Mutations in a nanobody designed against a Pseudoflavonifractor recombinase

The target was a recombinase from Pseudoflavonifractor sp. An176, possibly a single domain of it: MRAFLYCRVAHDDSFALEHQRFLLQLYATQAGYTIIGAADEYGSGLTLDRPALQKVTEAVVAGKVDVVLVHNLTRIGREWGMTKSYIDLLTRHKVKLLCIRDRLLFDENGAAPILTIKNAECPL

The starting nanobody, numbered sequentially along its chain, was: EVQLQASGGGLVQAGGSLRLSCAASRSISDLDSWGWYRQAPGKQRELVASIFVSGLPLYPDSVKGRFAISRDNAENTVYLQMNSLKPEDTAVYYCNTFDDDDNPFWGQGTQVTVSS

Computed backbone of the complex, before any changes:
């Protein structure tokens, strides 16, 4: 799968952002994903109008992405209605959303738990 | 706010084991994620283990299979079990956590020294 990584923290703390990015990279590598891009930012989860999230959207619309990886749903937005609208955008483009913190996958069938890394038997 | 106290460091021979503890000043059941980092003299701080609230652990390849992170919510403590220690594991080890607003909280470092 072709993966795009997205990281966001609300406060200007480069360490918090680097922590998210590194964990997403570790997960994607162990899952056997091809990392095709990443975007990081400091920004409020109260709006979807964020430059790095727009880079994710551009890659999704261009058909380059199979899965978007985030720490959890609040990386997308802190309000369910806007977060759901973004998930719907991904689903319309046949792109999955993977939340590594909660082991949740969102696709055209809704939310489902992930029992193994990538469901692709990435051995430890 | 949370205060973290790291302990359990020491001097050990190569091939040996140590267990680090990171005790929190309050319940950890709602803290987002936990990490252990290390920094050797003249090097950048690096992550060596992370564990999410869900219990999912992640490790870089340099320690994978040798280190194990765990959490004990009843004791408000996170552990790092370090096995098969090598001289290159010599560093100051720090624990950290994040709240729901991405505010980081750090423990004081604990020195681990692995002699050859």

All structures and changes in binding described here were computed, and none was measured.

In round 1, F52Y in CDR2 was predicted to impair binding. F52 lay against target L23, H71, I100 and R101, and tyrosine kept all four contacts. The added hydroxyl may have been awkward in this partly nonpolar site, but the contacts did not explain the loss.

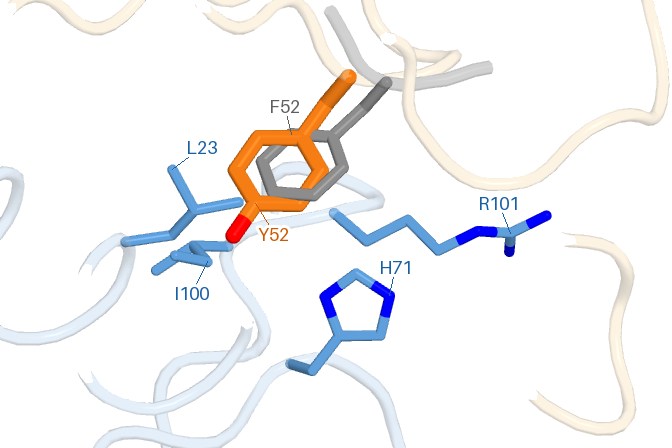
F52Y beside target L23, H71, I100 and R101, with the old side chain gray, the new one orange and the target's residues blue. Dashes in these pictures mark polar contacts in a single prediction; a bond that most other predictions lack is treated as absent in the text.

Round 2 made S33L in CDR1, and the modelled interaction got much weaker. The serine had only grazed target H19 and H71, and with leucine no reliable bound arrangement emerged. There may have been too little room for a large, branched side chain.

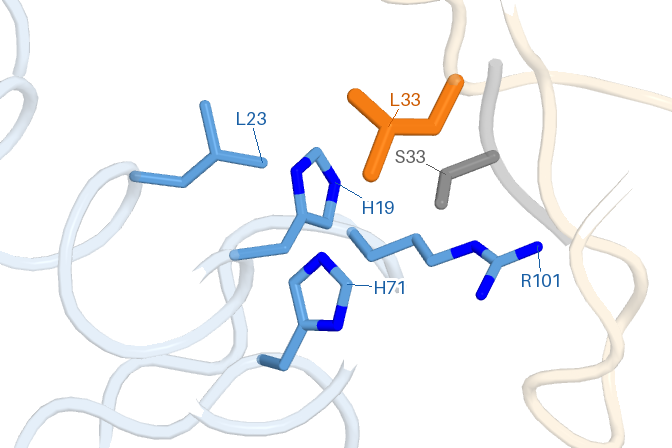
S33L with target H19, L23, H71 and R101.

In round 3, S50L in CDR2 came out ahead in the prediction. Both residues touched target L23, but leucine plausibly offered it a better nonpolar partner. Elsewhere, binder D61 gained a hydrogen bond to target Q30, while binder Y37 lost contact with target F15 and the backbone of binder D101 lost its hydrogen bond to target H11. This variant became the parent.

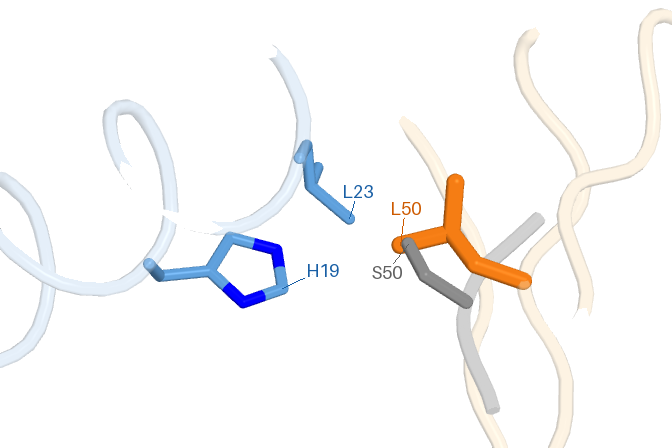
S50L with target H19 and L23.

F52L, in round 4, was predicted to diminish binding sharply. Of the ring's four target partners, leucine retained only L23. Binder V53 and S54 also lost their hold on target R101 and D102, and new contacts with target F15 and L26 did not compensate. The ring's reach probably helped to seat the whole CDR2 loop.

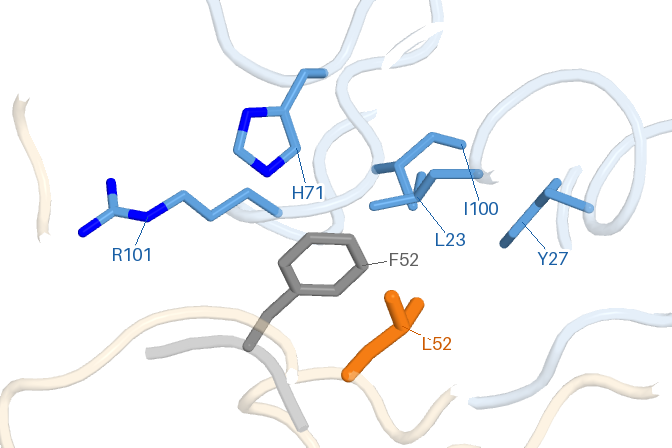
F52L with target L23, Y27, H71, I100 and R101.

For F98L in CDR3, in round 5, the predicted effect was negative. Phenylalanine covered F15, A16 and H19 on a target helix, whereas leucine no longer reached A16. A broad aromatic face seemed the better match for this patch.

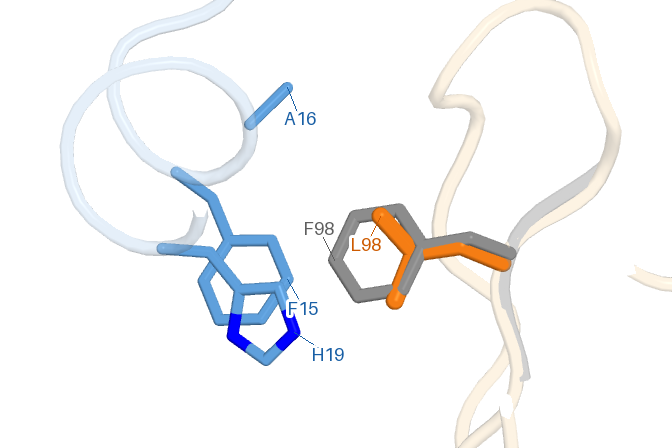
F98L with target F15, A16 and H19.

Round 6 introduced V53Q in CDR2, which fell far behind in the prediction. Valine had rested against target R101, and the glutamine variant could not be placed on the target with confidence. A compact nonpolar group may have suited the arginine's hydrocarbon stem better than a long polar one.

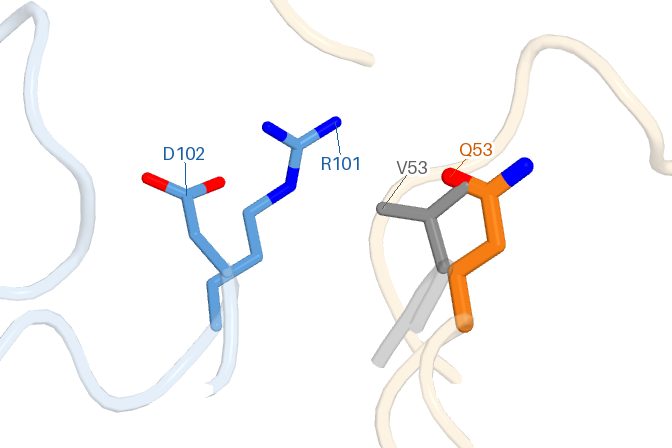
V53Q with target R101 and D102.

In round 7, S54N in CDR2 was predicted to impair binding severely. The serine hydrogen-bonded to the backbone of target R101 and sat against target D102 and R103. Asparagine gave no dependable complex, perhaps because its larger amide could not make the same close approach to the backbone.

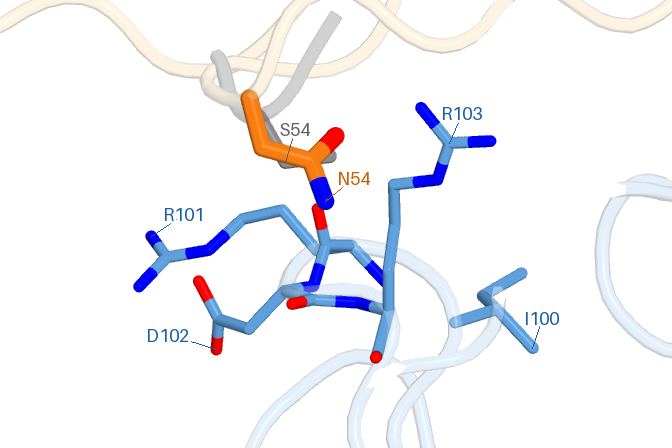
S54N laid onto the parent's pose, with target I100, R101, D102 and R103.

With D32E in CDR1, in round 8, the modelled interaction became far weaker. Aspartate touched two target residues, forming a hydrogen bond to H71 and a salt bridge with R101. Glutamate kept the charge but left the binding geometry uncertain, suggesting that the length of the acid mattered too.

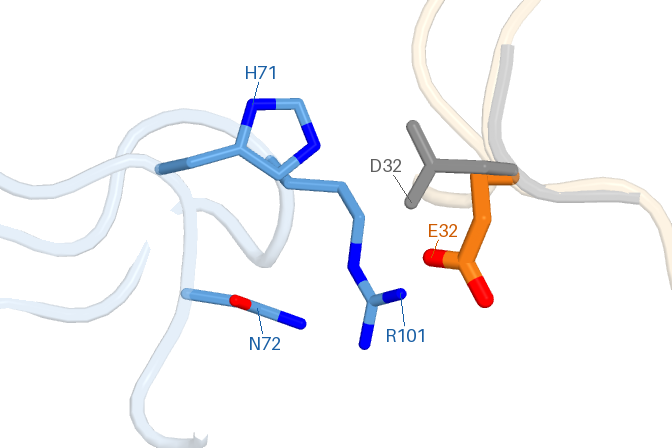
D32E laid onto the parent's pose, with target H71, N72 and R101.

Round 9 tested F52W, and the predicted effect was strongly negative. Phenylalanine had fitted among target L23, H71, I100 and R101, but no convincing pose was found with tryptophan. Taken with the leucine result, this suggested a site sized for a single aromatic ring.

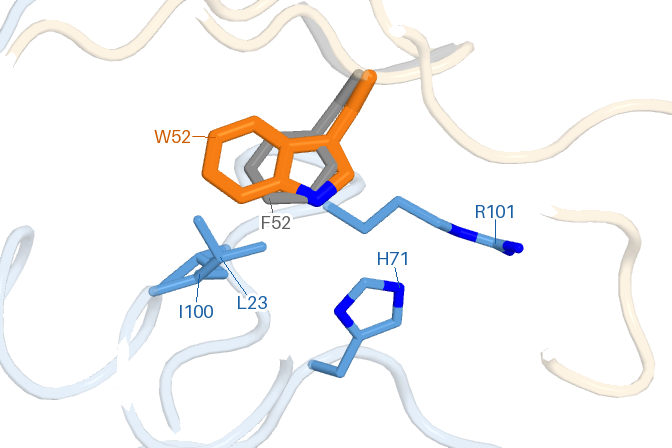
F52W laid onto the parent's pose, with target L23, H71, I100 and R101.

In round 10, G55W in CDR2 was predicted to diminish binding greatly. Glycine made only glancing contact with target R103, and the tryptophan variant had no well-defined placement. The bulky ring may have clashed, or the loop may have needed a backbone shape that glycine adopts easily.

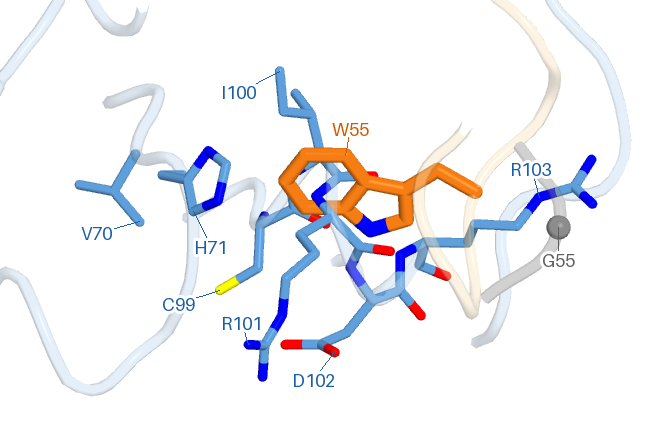
G55W laid onto the parent's pose, with target V70, H71, C99, I100, R101, D102 and R103.

P104T in CDR3, in round 11, was predicted to improve binding. Proline had leaned on target F15, whereas threonine made no consistent contact with the target, so the contacts did not account for the gain. Removing proline's backbone constraint may have let the loop settle more favorably. The mutation was carried forward alongside L50.

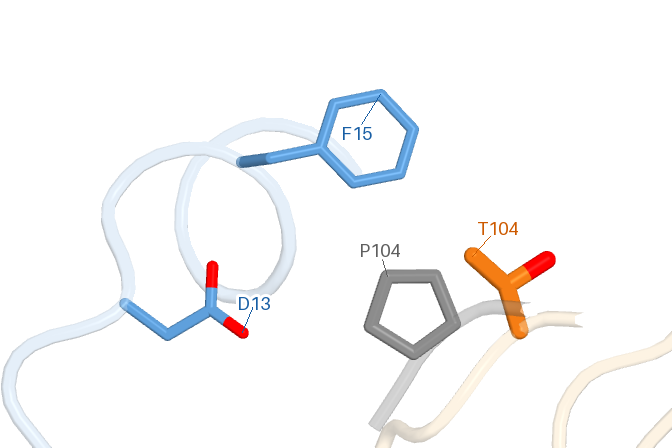
P104T with target D13 and F15.

Round 12 applied F52Y to this parent, and it came out far behind in the prediction. Tyrosine again touched target L23, H71, I100 and R101, while binder F98 and T104 picked up contacts with target A16 and F15, respectively. Nothing in these contacts explained so large a drop.

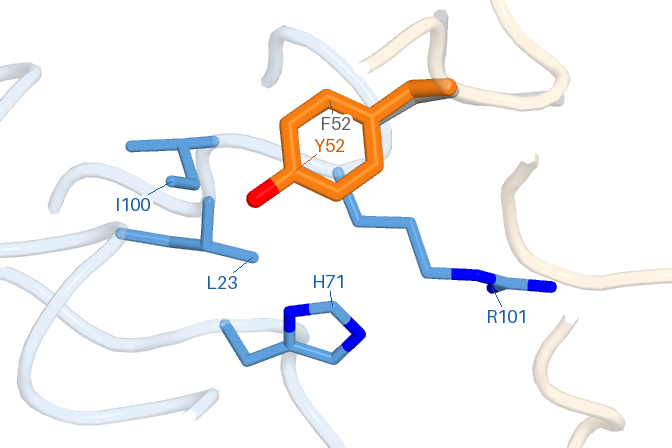
F52Y with target L23, H71, I100 and R101.

In round 13, L50W was predicted to boost binding. Leucine had touched only target L23, while tryptophan extended to H19 as well, probably covering the helix more fully. Binder Y37 gained packing against target F15 and H19, and binder F98 against A16, although binder D32 lost its packing against target R101. The variant with W50 and T104 became the parent.

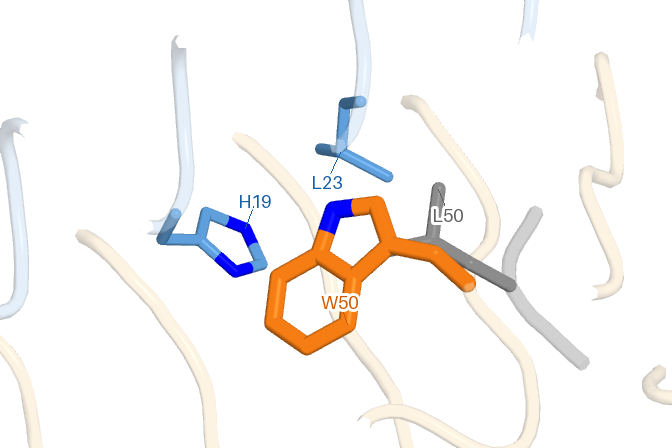
L50W with target H19 and L23.

The modelled interaction got weaker with L56E in CDR2, in round 14. Leucine lay against target Y27 and R103, and glutamate formed a salt bridge with R103 but gave up Y27. Binder L58 gained contact with target L26, but binder D32 lost its hydrogen bond to target H71 and binder S54 its contact with target D102. The new charge pair apparently did not repay these losses.

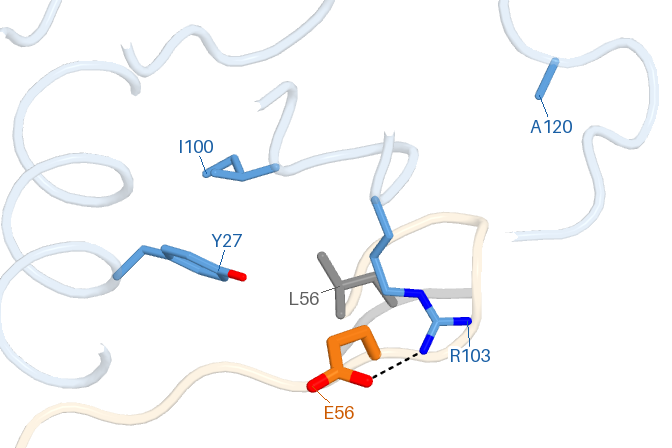
L56E with target Y27, I100, R103 and A120.

In round 15, F52Y on the W50 parent left predicted binding essentially unchanged. Tyrosine kept target H71, I100 and R101 but lost L23, and binder D32 regained packing against R101. The cost of the hydroxyl thus seemed to depend on the surrounding sequence, though it had brought no benefit in any parent. F52 was retained.

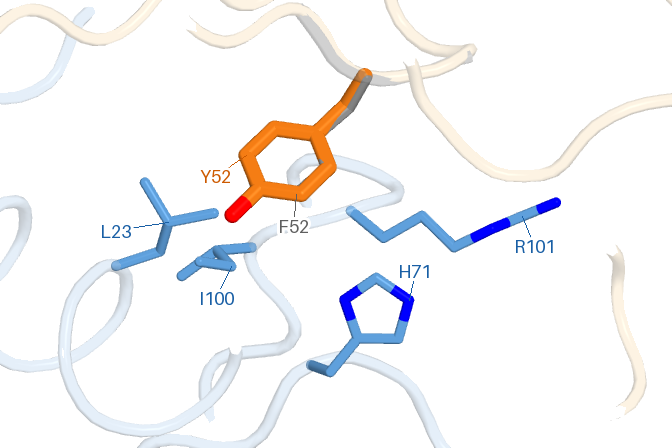
F52Y with target L23, H71, I100 and R101.

For T104N, in round 16, the predicted effect was positive. In this parent threonine touched target F15, and asparagine preserved that contact while adding a hydrogen bond to target D13. Binder N96 also came to rest against F15. The amide probably supplied a donor well placed for the acidic side chain, and N104 was carried forward with W50.

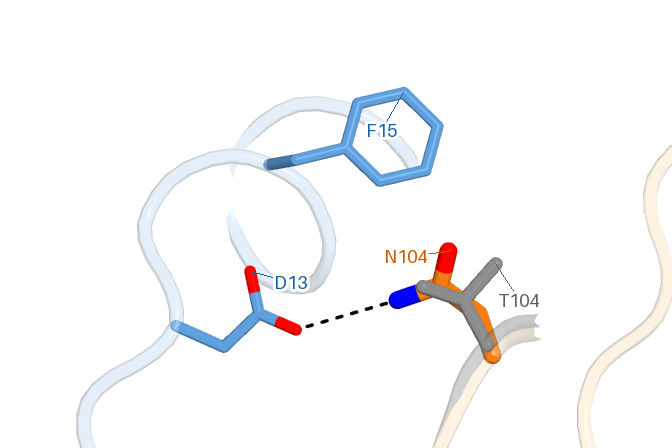
T104N with target D13 and F15.

Round 17 made N103S in CDR3, with a roughly neutral predicted effect. Asparagine hydrogen-bonded to target H11, which the shorter serine only brushed. That bond apparently contributed little, as is common where water can replace a polar partner. The parent kept N103.

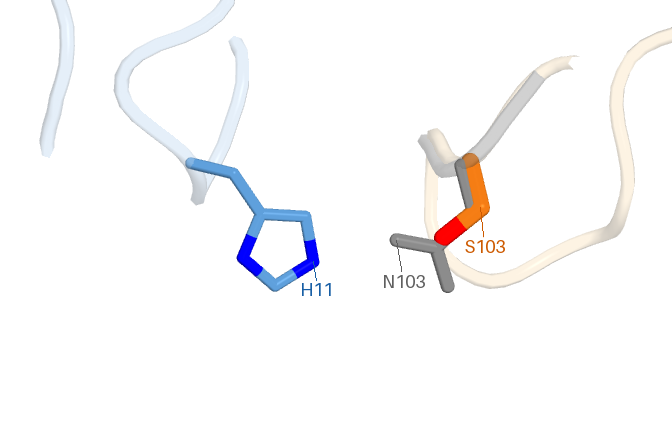
N103S with target H11.

In round 18, W50S restored the starting residue and was predicted to impair binding heavily. Serine touched target L23 but no longer reached H19. Binder Y37 lost its packing on target H19, binder N96 its contact with target F15, and binder D61 its hydrogen bond to target Q30, although binder D32 regained packing on target R101. The order of serine, leucine and then tryptophan was consistent with a site that rewarded nonpolar bulk.

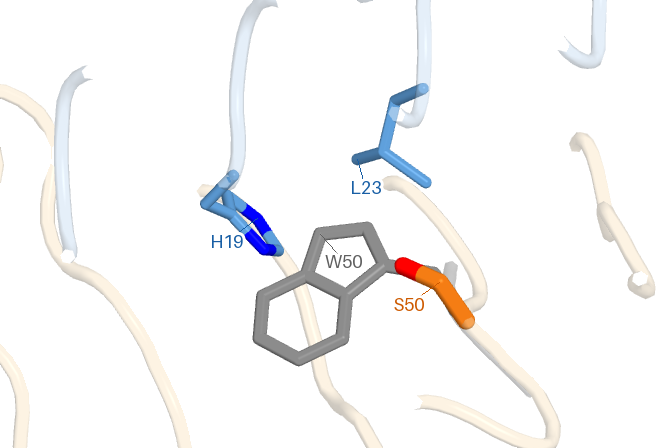
W50S with target H19 and L23.

The best design was the one from round 16, which differed from the start by S50W and P104N. It came out far ahead of the starting nanobody in the prediction, with a confidently modelled interface, and its sequence was: EVQLQASGGGLVQAGGSLRLSCAASRSISDLDSWGWYRQAPGKQRELVAWIFVSGLPLYPDSVKGRFAISRDNAENTVYLQMNSLKPEDTAVYYCNTFDDDDNNFWGQGTQVTVSS

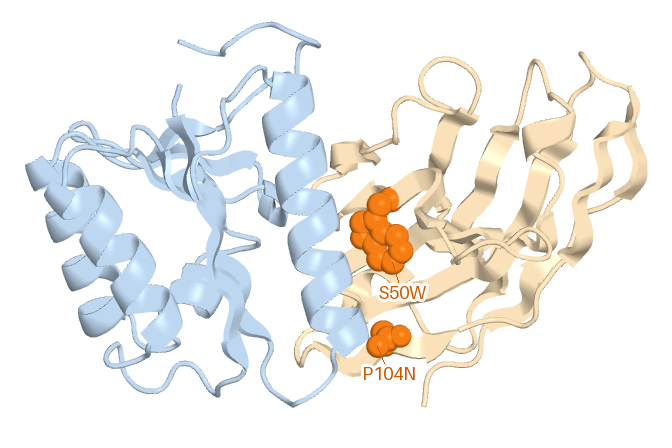
The whole final complex, with the target pale blue, the binder pale orange and the side chains that differ from the start shown as orange spheres.

Overall, the predictions favored aromatic and nonpolar cover along the target helix running through F15, H19, L23 and Y27. On the binder, this meant tryptophan at 50, phenylalanine at 98 and leucine rather than an acid at 56, supported by the untested Y37, L47, L58 and W106. Around target H71 and R101 they favored a close fit, with phenylalanine at binder position 52, a short acid at 32, a compact valine at 53 and a small hydrogen-bonding serine at 54. In CDR3 they preferred asparagine at 104, within reach of target D13, and tolerated serine at 103. Salt bridges from binder D100 and D102 to target R101 and R75, respectively, were also modelled but never varied. The predictions argued against bulk at binder positions 33 and 55, longer side chains at 32, 53 and 54, smaller ones at 50 and 98, and any of the tested replacements for F52.